# Designing a nanobody against a peptide ABC transporter substrate-binding protein

A lone histidine sits at the end of a helix, amid a surface rich in glutamates. It marks our site on the target, a peptide ABC transporter substrate-binding protein from a Gammaproteobacteria bacterium. The binder is a nanobody. All structures and binding effects here are computed, and none is measured.

Target sequence: MVVIKKSDWIKFKAVKKQALEKFCTNALAEFEATIHDESLSKHERYLKLYSSVQETDKKLGQIFNGLSRSRASWQMMMIRAEGLVEDEALEEMSEAFREQSTQIRWEDN

Starting nanobody: QVQLQESGGGLVQAGGSLRLSCAASGSAIKNAVMTWYRQAPGKQREWVATMFFNGRLKYASSVEGRFTLSRDNAKNTVYLQMNSLKPEDTAVYYCNLSRDGKSYWGQGTQVTVSS

Structure prediction before any mutation:
């Protein structure tokens, strides 16, 4: 894997910080939905909230843990797959980095 | 400044359909978490449905299968298609936009379902 250019690395660090805030915004929206879910008892909401926080924290670690140039492409790929980066920020990256961080999918041919 | 305008409410017979709209200005909805809530007189605010950043959708169990969220990014508008309406769906429906640690609310649109 080609080492990320310094200019892309600086921009990637900013993108990662922004993506973490977006991830947390999604998580907090899910927690608020649970708190206001009138189809659940108070105890059920408590238990669901507890498990949702644990699951969300695990996913946060999988996407955002570690800050290294060697991981940047993988982390950006996951950030893009989760919809956590704006198009404008992607346009500021080099074409090479955008291609390295493109989501890989299994698709029918 | 972010503003939200709900529309599409009204009076409908049970079993009928309505489509609510939430038009946003001052912020692109593709960059926000969009949520519908509802509140009937004398009751607590109830979560209805959420559209997350990645396009994932979640619905309260009381509306799942009957309500559908969608969006039109070009019109900066979120829609709530409400089918098979029941009198229990009678409420003021509020749109919420959440981004960057801030939350914005519309003024609401009244939905009344007669039996």
């Amino acid at each position: 894997m080609v080492v990320i250019k310094k200019s892309d690395w600086i921009k990637f660090k900013a993108v990662k910080k922004q993506a973490l805030e977006k991830f947390c915004t999604n998580a907090l929206a899910e927690f608020e939905a649970t708190i206001h879910d009138e189809s659940l008892s108070k105890h059920e909401r408590y238990l669901k909230l507890y498990s949702s926080v644990q699951e969300t924290d695990k996913k946060l670690g999988q996407i955002f843990n570690g800050l290294s140039r060697s991981r940047a492409s993988w982390q950006m790929m996951m950030i893009r797959a989760e919809g956590l980066v704006e198009d404008e920020a992607l346009e500021e990256m080099s074409e090479a980095f955008r291609e390295q961080s493109t989501q890989i999918r299994w698709e029918d041919n | 400044q972010v503003q939200l305008q709900e529309s599409g409410g009204g009076l409908v017979q049970a079993g009928g359909s309505l489509r609510l709209s939430c038009a946003a200005s001052g912020s692109a909805i593709k960059n926000a978490v969009m949520t519908w809530y509802r509140q009937a007189p004398g009751k607590q605010r109830e979560w209805v449905a959420t559209m997350f950043f990645n396009g994932r959708l979640k619905y309260a169990s009381s509306v799942e299968g009957r309500f559908t969220l969608s969006r039109d990014n070009a019109k900066n508008t979120v829609y709530l298609q409400m089918n098979s309406l029941k009198p229990e769906d009678t409420a003021v429906y509020y749109c919420n936009l959440s981004r960057d640690g801030k939350s914005y609310w519309g003024q609401g649109t009244q939905v009344t379902v007669s039996s």

Numbering runs sequentially along each chain, not by an antibody scheme. Every substitution is in the binder, and each round is compared with the template, the best design so far.

## Round 1

In the binder's CDR3 loop, S98 grazes target T25 and R99 forms a salt bridge with target E86. Do S98→A and R99→D reduce predicted binding?

Result: Yes, sharply, and no reliable pose emerges. Replacing E86's partner with an acid may hurt in this template, but the two substitutions cannot be separated.

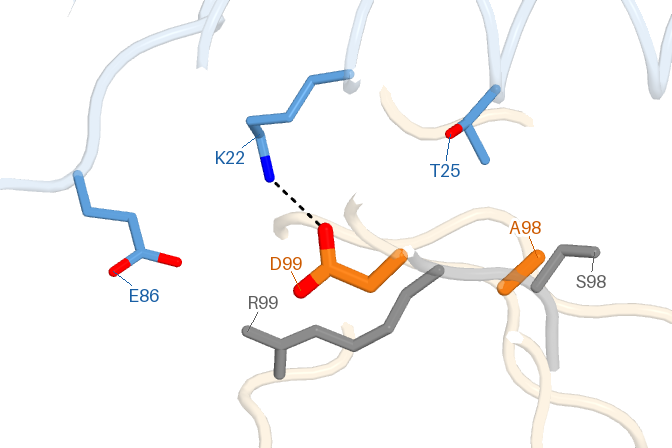
S98→A and R99→D near target K22, T25 and E86, with old side chains gray, new ones orange and target residues blue. Each close-up shows one of several predicted models, with close polar atoms joined by dashes; the text follows the consensus of the predictions, so the two can differ.

## Round 2

In CDR2, F52 rests on target N26, A29 and E30. F53 lies against target K22, T25 and N26, with a backbone hydrogen bond to N26. What happens with F52→S and F53→R?

Result: Predicted binding gets much weaker, with no dependable pose. A small polar group and a flexible charged one probably cannot cover the helix as two flat rings do.

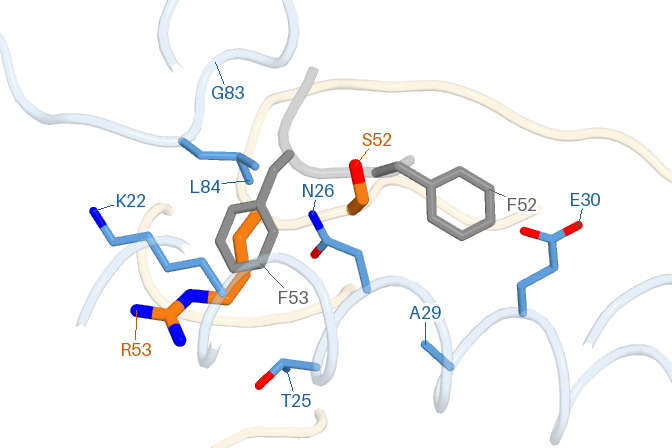
F52→S and F53→R beside target K22, T25, N26, A29 and E30.

## Round 3

N31 in CDR1 touches target E86, while F52 covers target N26, A29 and E30. If the template acquires N31→L and F52→I, which way would binding move?

Result: Far downward, the prediction says, and the pose is uncertain. Hydrophobicity alone may not suffice at 52, though leucine at 31 could share the blame.

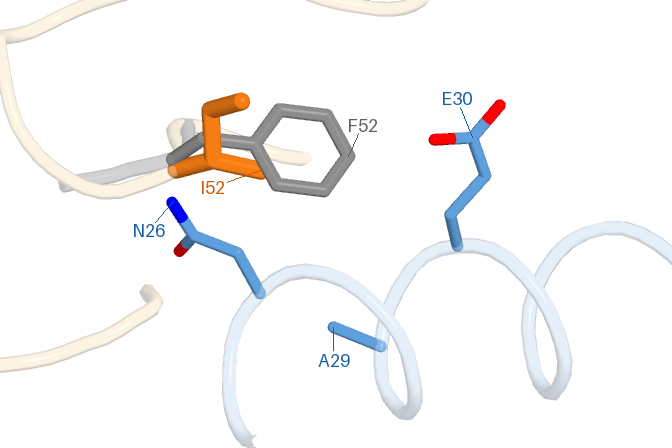
F52→I, laid onto the earlier pose, with target N26, A29 and E30.

## Round 4

Binder F52 and K58 both touch target E30, the lysine through a salt bridge, and S98 brushes target T25. A colleague expects F52→E, K58→A and S98→I to weaken binding. Would you agree?

Result: The prediction strongly agrees and offers no convincing pose. Adding an acid beside E30 while removing its positive partner plausibly causes repulsion.

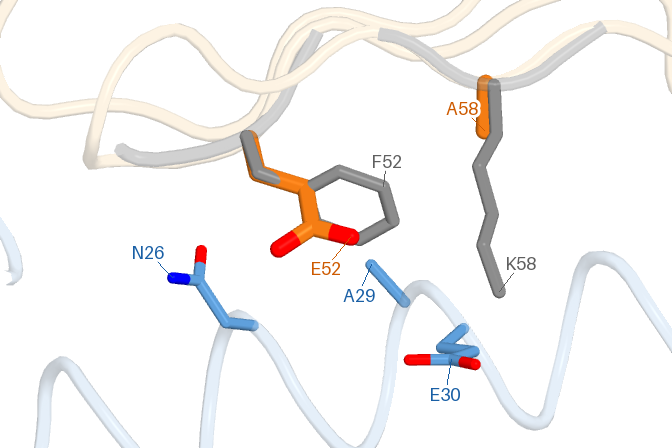
F52→E and K58→A, laid onto the earlier pose, with target N26, A29 and E30.

## Round 5

D100 in CDR3 makes only faint contact with target T25. Does D100→P reduce predicted binding?

Result: No, it increases it, and this variant becomes the template. P100 settles against target E21 and K22, although binder R45 loses its salt bridge with target E32. The gain likely comes from the new packing and from removing a negative charge near E21.

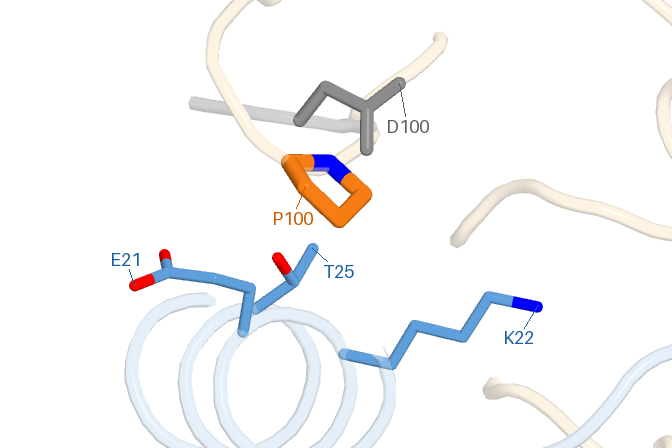
D100→P with target E21, K22 and T25.

## Round 6

Binder F52 still covers target N26, A29 and E30, F53 now reaches target L84 as well, and S98 skims T25. What happens with F52→Y, F53→E and S98→N?

Result: Predicted binding falls steeply, leaving no trustworthy pose. Glutamate seems a poor replacement for a ring beside L84, so this round cannot rule out tyrosine at 52.

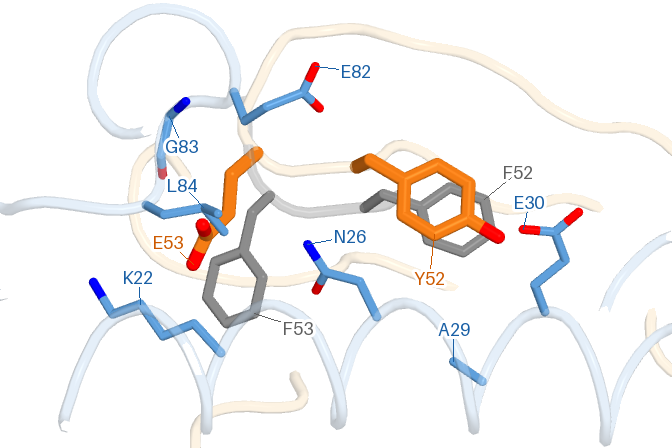
F52→Y and F53→E near target K22, N26, E30 and L84.

## Round 7

Binder N31 touches target E86, V33 sits on target T25 and N26, and R56 forms a salt bridge with target E30. Suppose we make N31→Q, V33→S and R56→L. Where would binding go?

Result: Far downward, by prediction. The nanobody adopts a different pose, with S33 on target W74, Q31 just reaching it, and L56 on target K59, Q62 and M78. Losing both valine's packing and a salt bridge may undermine the original site.

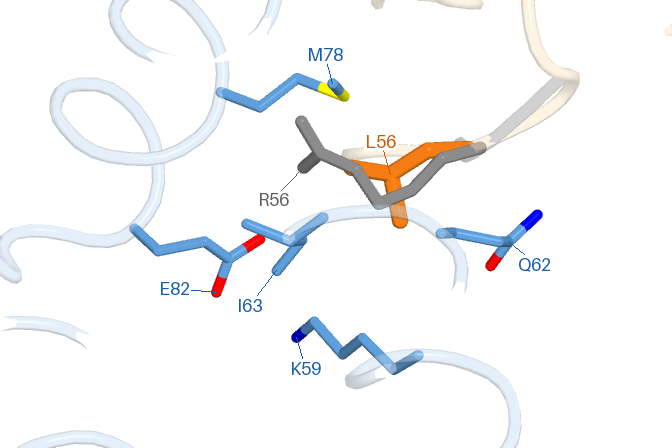
R56→L, with the old binder laid onto the new pose, near target K59, Q62 and M78.

## Round 8

In the current template, binder S98 and R99 both just graze target T25. Is a colleague right that S98→A with R99→N binds more poorly?

Result: No, predicted binding is stronger, and the template takes both substitutions. The new residues also only graze T25, so contacts do not explain the gain. R99 already lacks its E86 salt bridge here, which may make it easier to replace than in round 1.

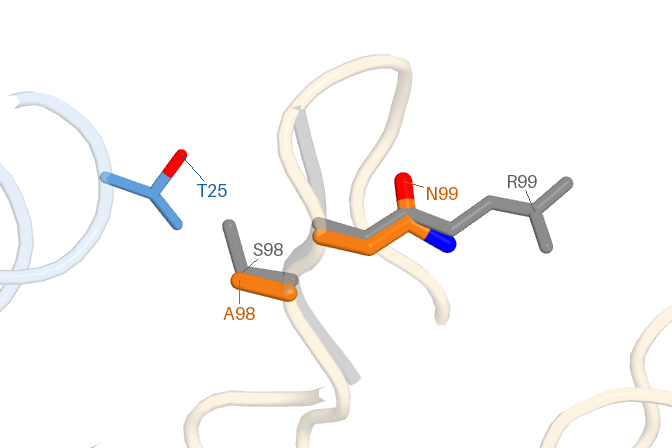
S98→A and R99→N beside target T25.

## Round 9

Binder F52 and F53 span the target helix from K22 to E30, with F53 also on L84. Binder K58 pairs with target E30 but lies near the like-charged K48. Do F52→L, F53→M and K58→N reduce predicted binding?

Result: Yes, greatly. L52 loses A29, M53 loses L84, and N58 offers E30 only a hydrogen bond. The backbone bond to N26 survives, suggesting that it cannot make up for less packing and a lost charge pair.

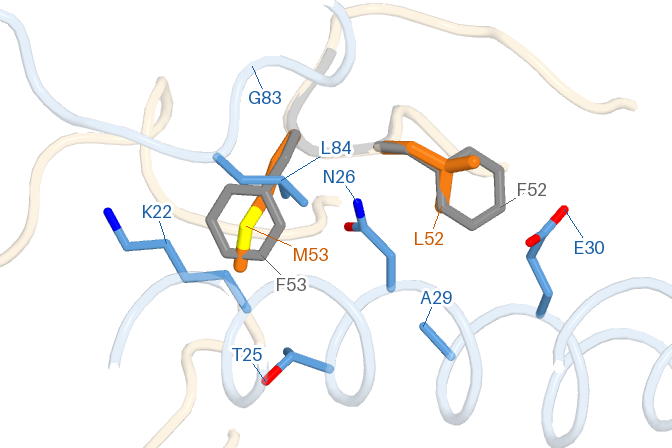
F52→L and F53→M with target N26, A29, E30 and L84.

## Round 10

Binder F53 touches target K22, T25, N26 and L84, while G101 and K102 in CDR3 make no lasting contact. What happens with F53→Y, G101→D and K102→G?

Result: Predicted binding improves, and all three enter the template. Y53 keeps the same neighbours and the backbone bond to N26, and the other two still make no steady contact. Tyrosine evidently fits, but the source of the gain is unclear.

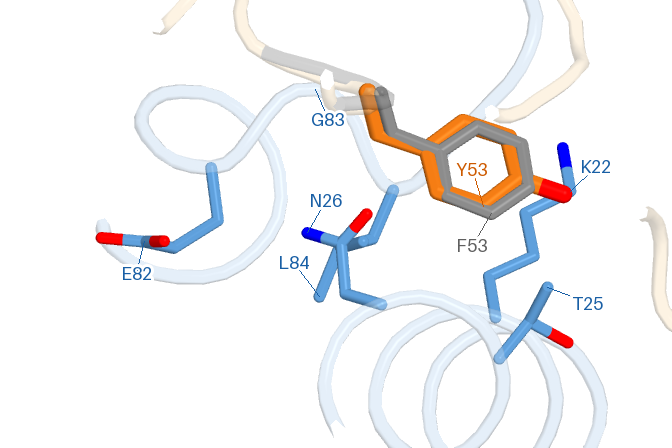
F53→Y with target K22, T25, N26 and L84.

## Round 11

N54 in CDR2 rests against target E82. If the template acquires N54→T, which way would binding move?

Result: Downward, according to the prediction. T54 still touches E82, so the contacts give no explanation. Perhaps a branched side chain suits this CDR2 turn less well than asparagine.

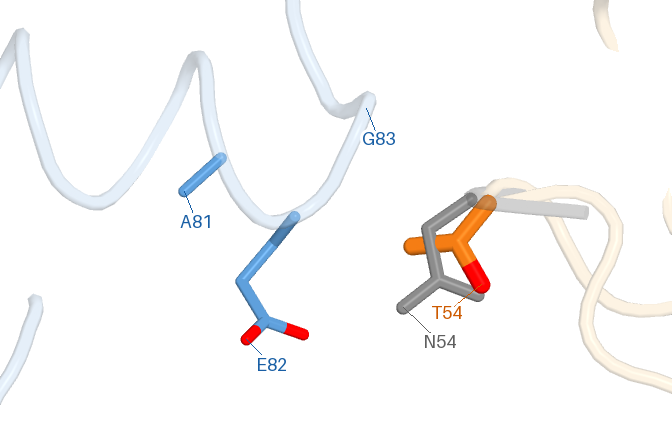
N54→T near target A81, E82 and G83.

## Round 12

Binder P100 lies against target E21 and K22. A colleague suspects that P100→T weakens binding. What is your opinion?

Result: Predicted binding is comparable, and the template keeps proline. T100 holds both contacts and adds a hydrogen bond to target Q18. A compact, uncharged side chain seems to matter more than proline's rigidity.

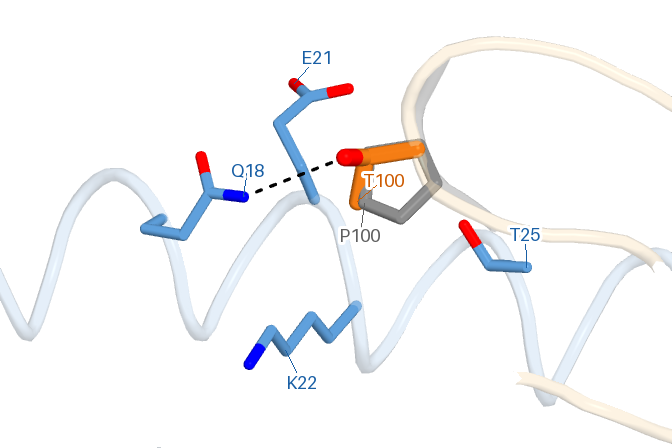
P100→T with target Q18, E21 and K22.

## Round 13

Binder N99 hardly reaches target T25. Does N99→G reduce predicted binding?

Result: Yes, it does. G99 makes the same faint contact, and binder N31 even gains a hydrogen bond to target E86. Since contacts do not account for the loss, glycine may be making CDR3 too flexible.

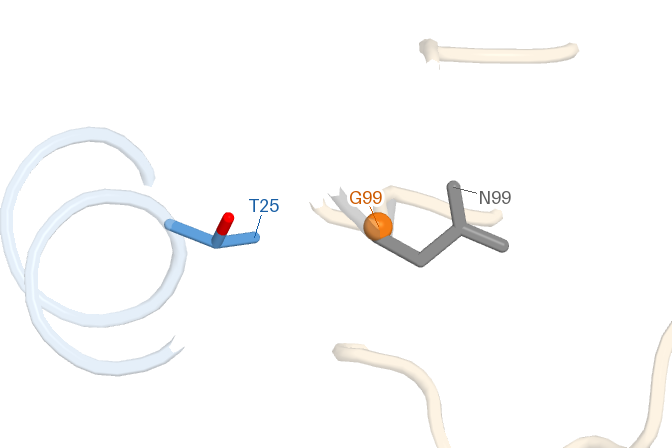
N99→G beside target T25.

## Round 14

Binder V33 sits on target T25, N26 and A29, F52 on N26, A29 and E30, and P100 on E21 and K22. What happens with V33→W, F52→H and P100→E?

Result: Predicted binding gets far weaker, in a different pose. W33 meets target W74, M77, M78 and Q103, H52 skims A81 and E107, and E100 pairs with R71. Tryptophan may be too bulky for valine's place, and an acid at 100 may be unwelcome near E21.

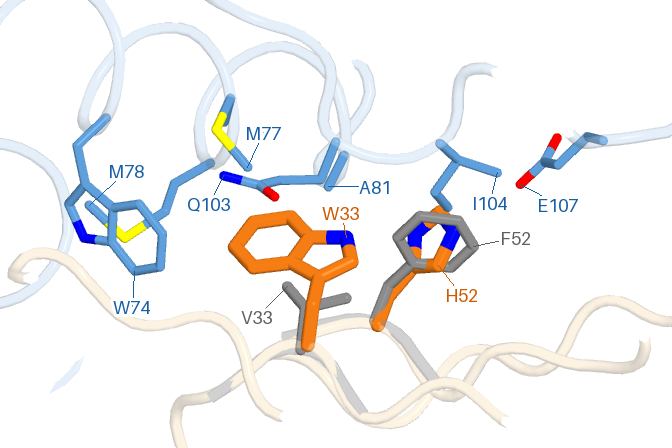
V33→W and F52→H, with the old binder laid onto the new pose, near target W74, M77, M78 and A81.

## Round 15

I29 in CDR1 has no steady target contact, and N99 brushes target T25. With I29→V and N99→D, where would binding go?

Result: Probably nowhere. The prediction stays about flat, as do the contacts, and the template stands. Aspartate at 99 appears tolerable here, so its effect in round 1 may depend on the surrounding loop.

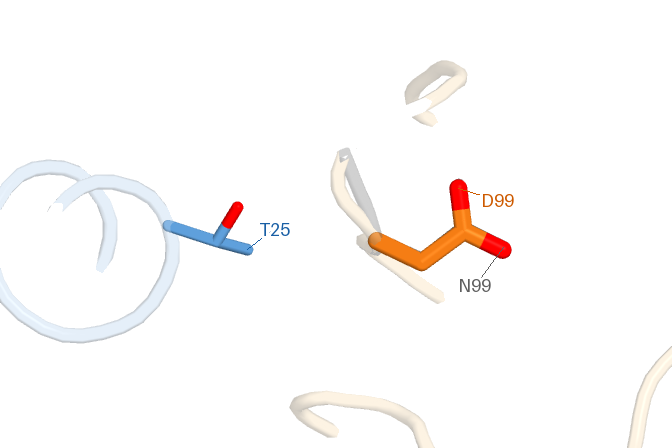
N99→D beside target T25.

## Round 16

Binder V33 nestles against target T25, N26 and A29, with N99 at the fringe of T25. A colleague thinks V33→S with N99→L binds more poorly. Is that true?

Result: The prediction backs your colleague by a wide margin, and no clear pose forms. As in round 7, serine gives up valine's nonpolar packing, a likely cause, though L99 may contribute.

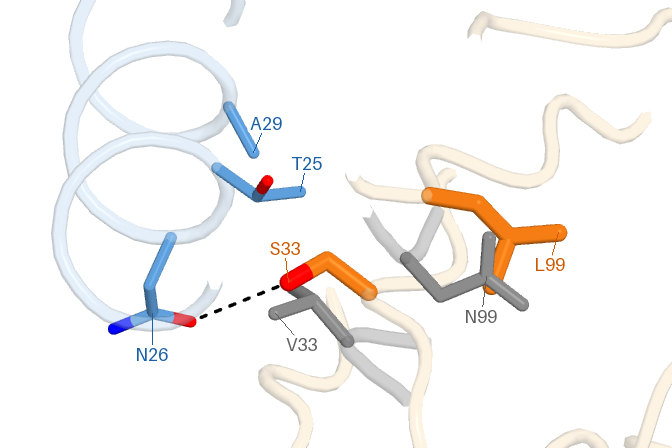
V33→S and N99→L with target T25, N26 and A29.

## Round 17

Binder Y53 covers target K22, T25, N26 and L84, N54 touches E82, and N99 grazes T25. Do Y53→N, N54→T and N99→P reduce predicted binding?

Result: Yes, severely, and the pose is unresolved. N54→T is already unfavorable alone. Losing the ring at 53 and constraining CDR3 with a second proline may add to the damage.

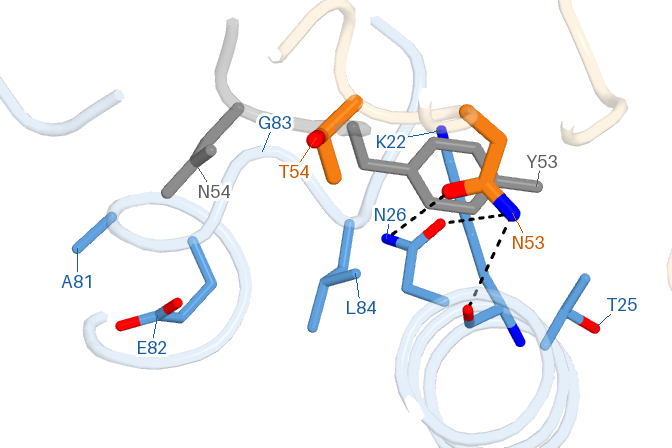
Y53→N and N54→T near target K22, N26, E82 and L84.

## Round 18

Binder F52 rests on target N26, A29 and E30, N54 on E82, and P100 on E21 and K22. What happens with F52→K, N54→Y and P100→H?

Result: Predicted binding drops a long way as the pose shifts. K52 forms a salt bridge with E30, Y54 packs on target G83 and L84 and hydrogen-bonds to the backbone of V85 and E86, and H100 only skims E21 and T25. Meanwhile binder N31 loses E86, Y53 loses L84, and R56 loses its bridge to E30. The new contacts seem to displace more useful ones.

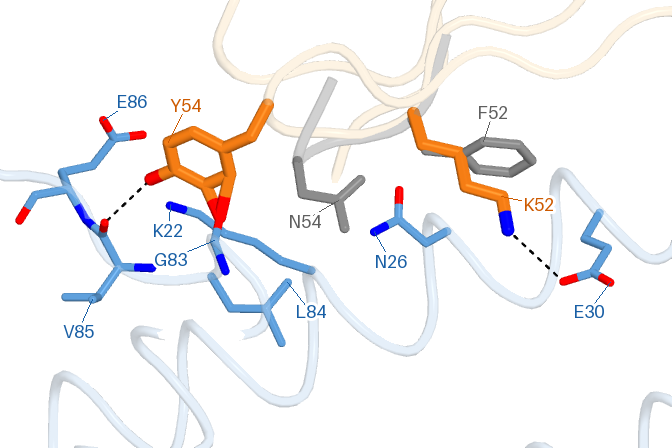
F52→K and N54→Y, with the old binder laid onto the new pose, near target N26, E30, L84 and E86.

## What this target wants

The best design is the template from round 10, carrying F53→Y, S98→A, R99→N, D100→P, G101→D and K102→G. It is predicted to bind far better than the start, with a confidently modelled interface.

Final nanobody: QVQLQESGGGLVQAGGSLRLSCAASGSAIKNAVMTWYRQAPGKQREWVATMFYNGRLKYASSVEGRFTLSRDNAKNTVYLQMNSLKPEDTAVYYCNLANPDGSYWGQGTQVTVSS

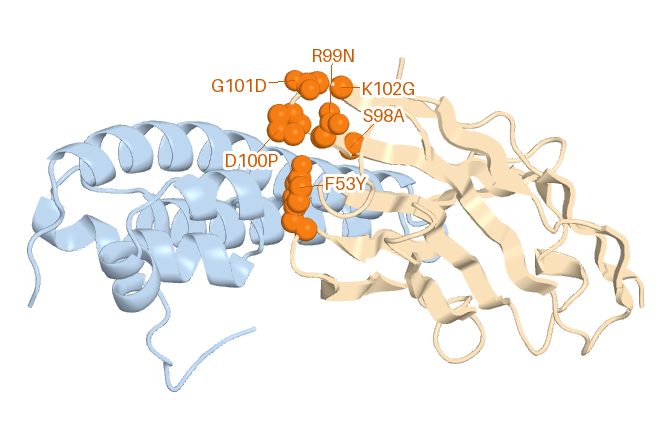
The final complex, with the target pale blue, the binder pale orange and side chains that differ from the start as orange spheres.

The predictions favor nonpolar cover over the target helix around T25, N26 and A29, supplied by valine at binder position 33, phenylalanine at 52, and tyrosine or phenylalanine at 53. Every variant replacing V33 or F52 fares far worse, though each also carries other substitutions. Positive side chains at binder 56 and 58 pair with target E30. The framework, never varied here, holds target H36 through Y37 and W47, while binder E46 and S61 meet target E38 and S39.

At the edges, the predictions favor asparagine over threonine at binder 54, asparagine or aspartate over glycine at 99, and a compact, uncharged proline or threonine at 100 against target E21 and K22. They argue against acids at 52, 53 or 100, against removing either aromatic ring, and against buying new contacts at the cost of the established pose.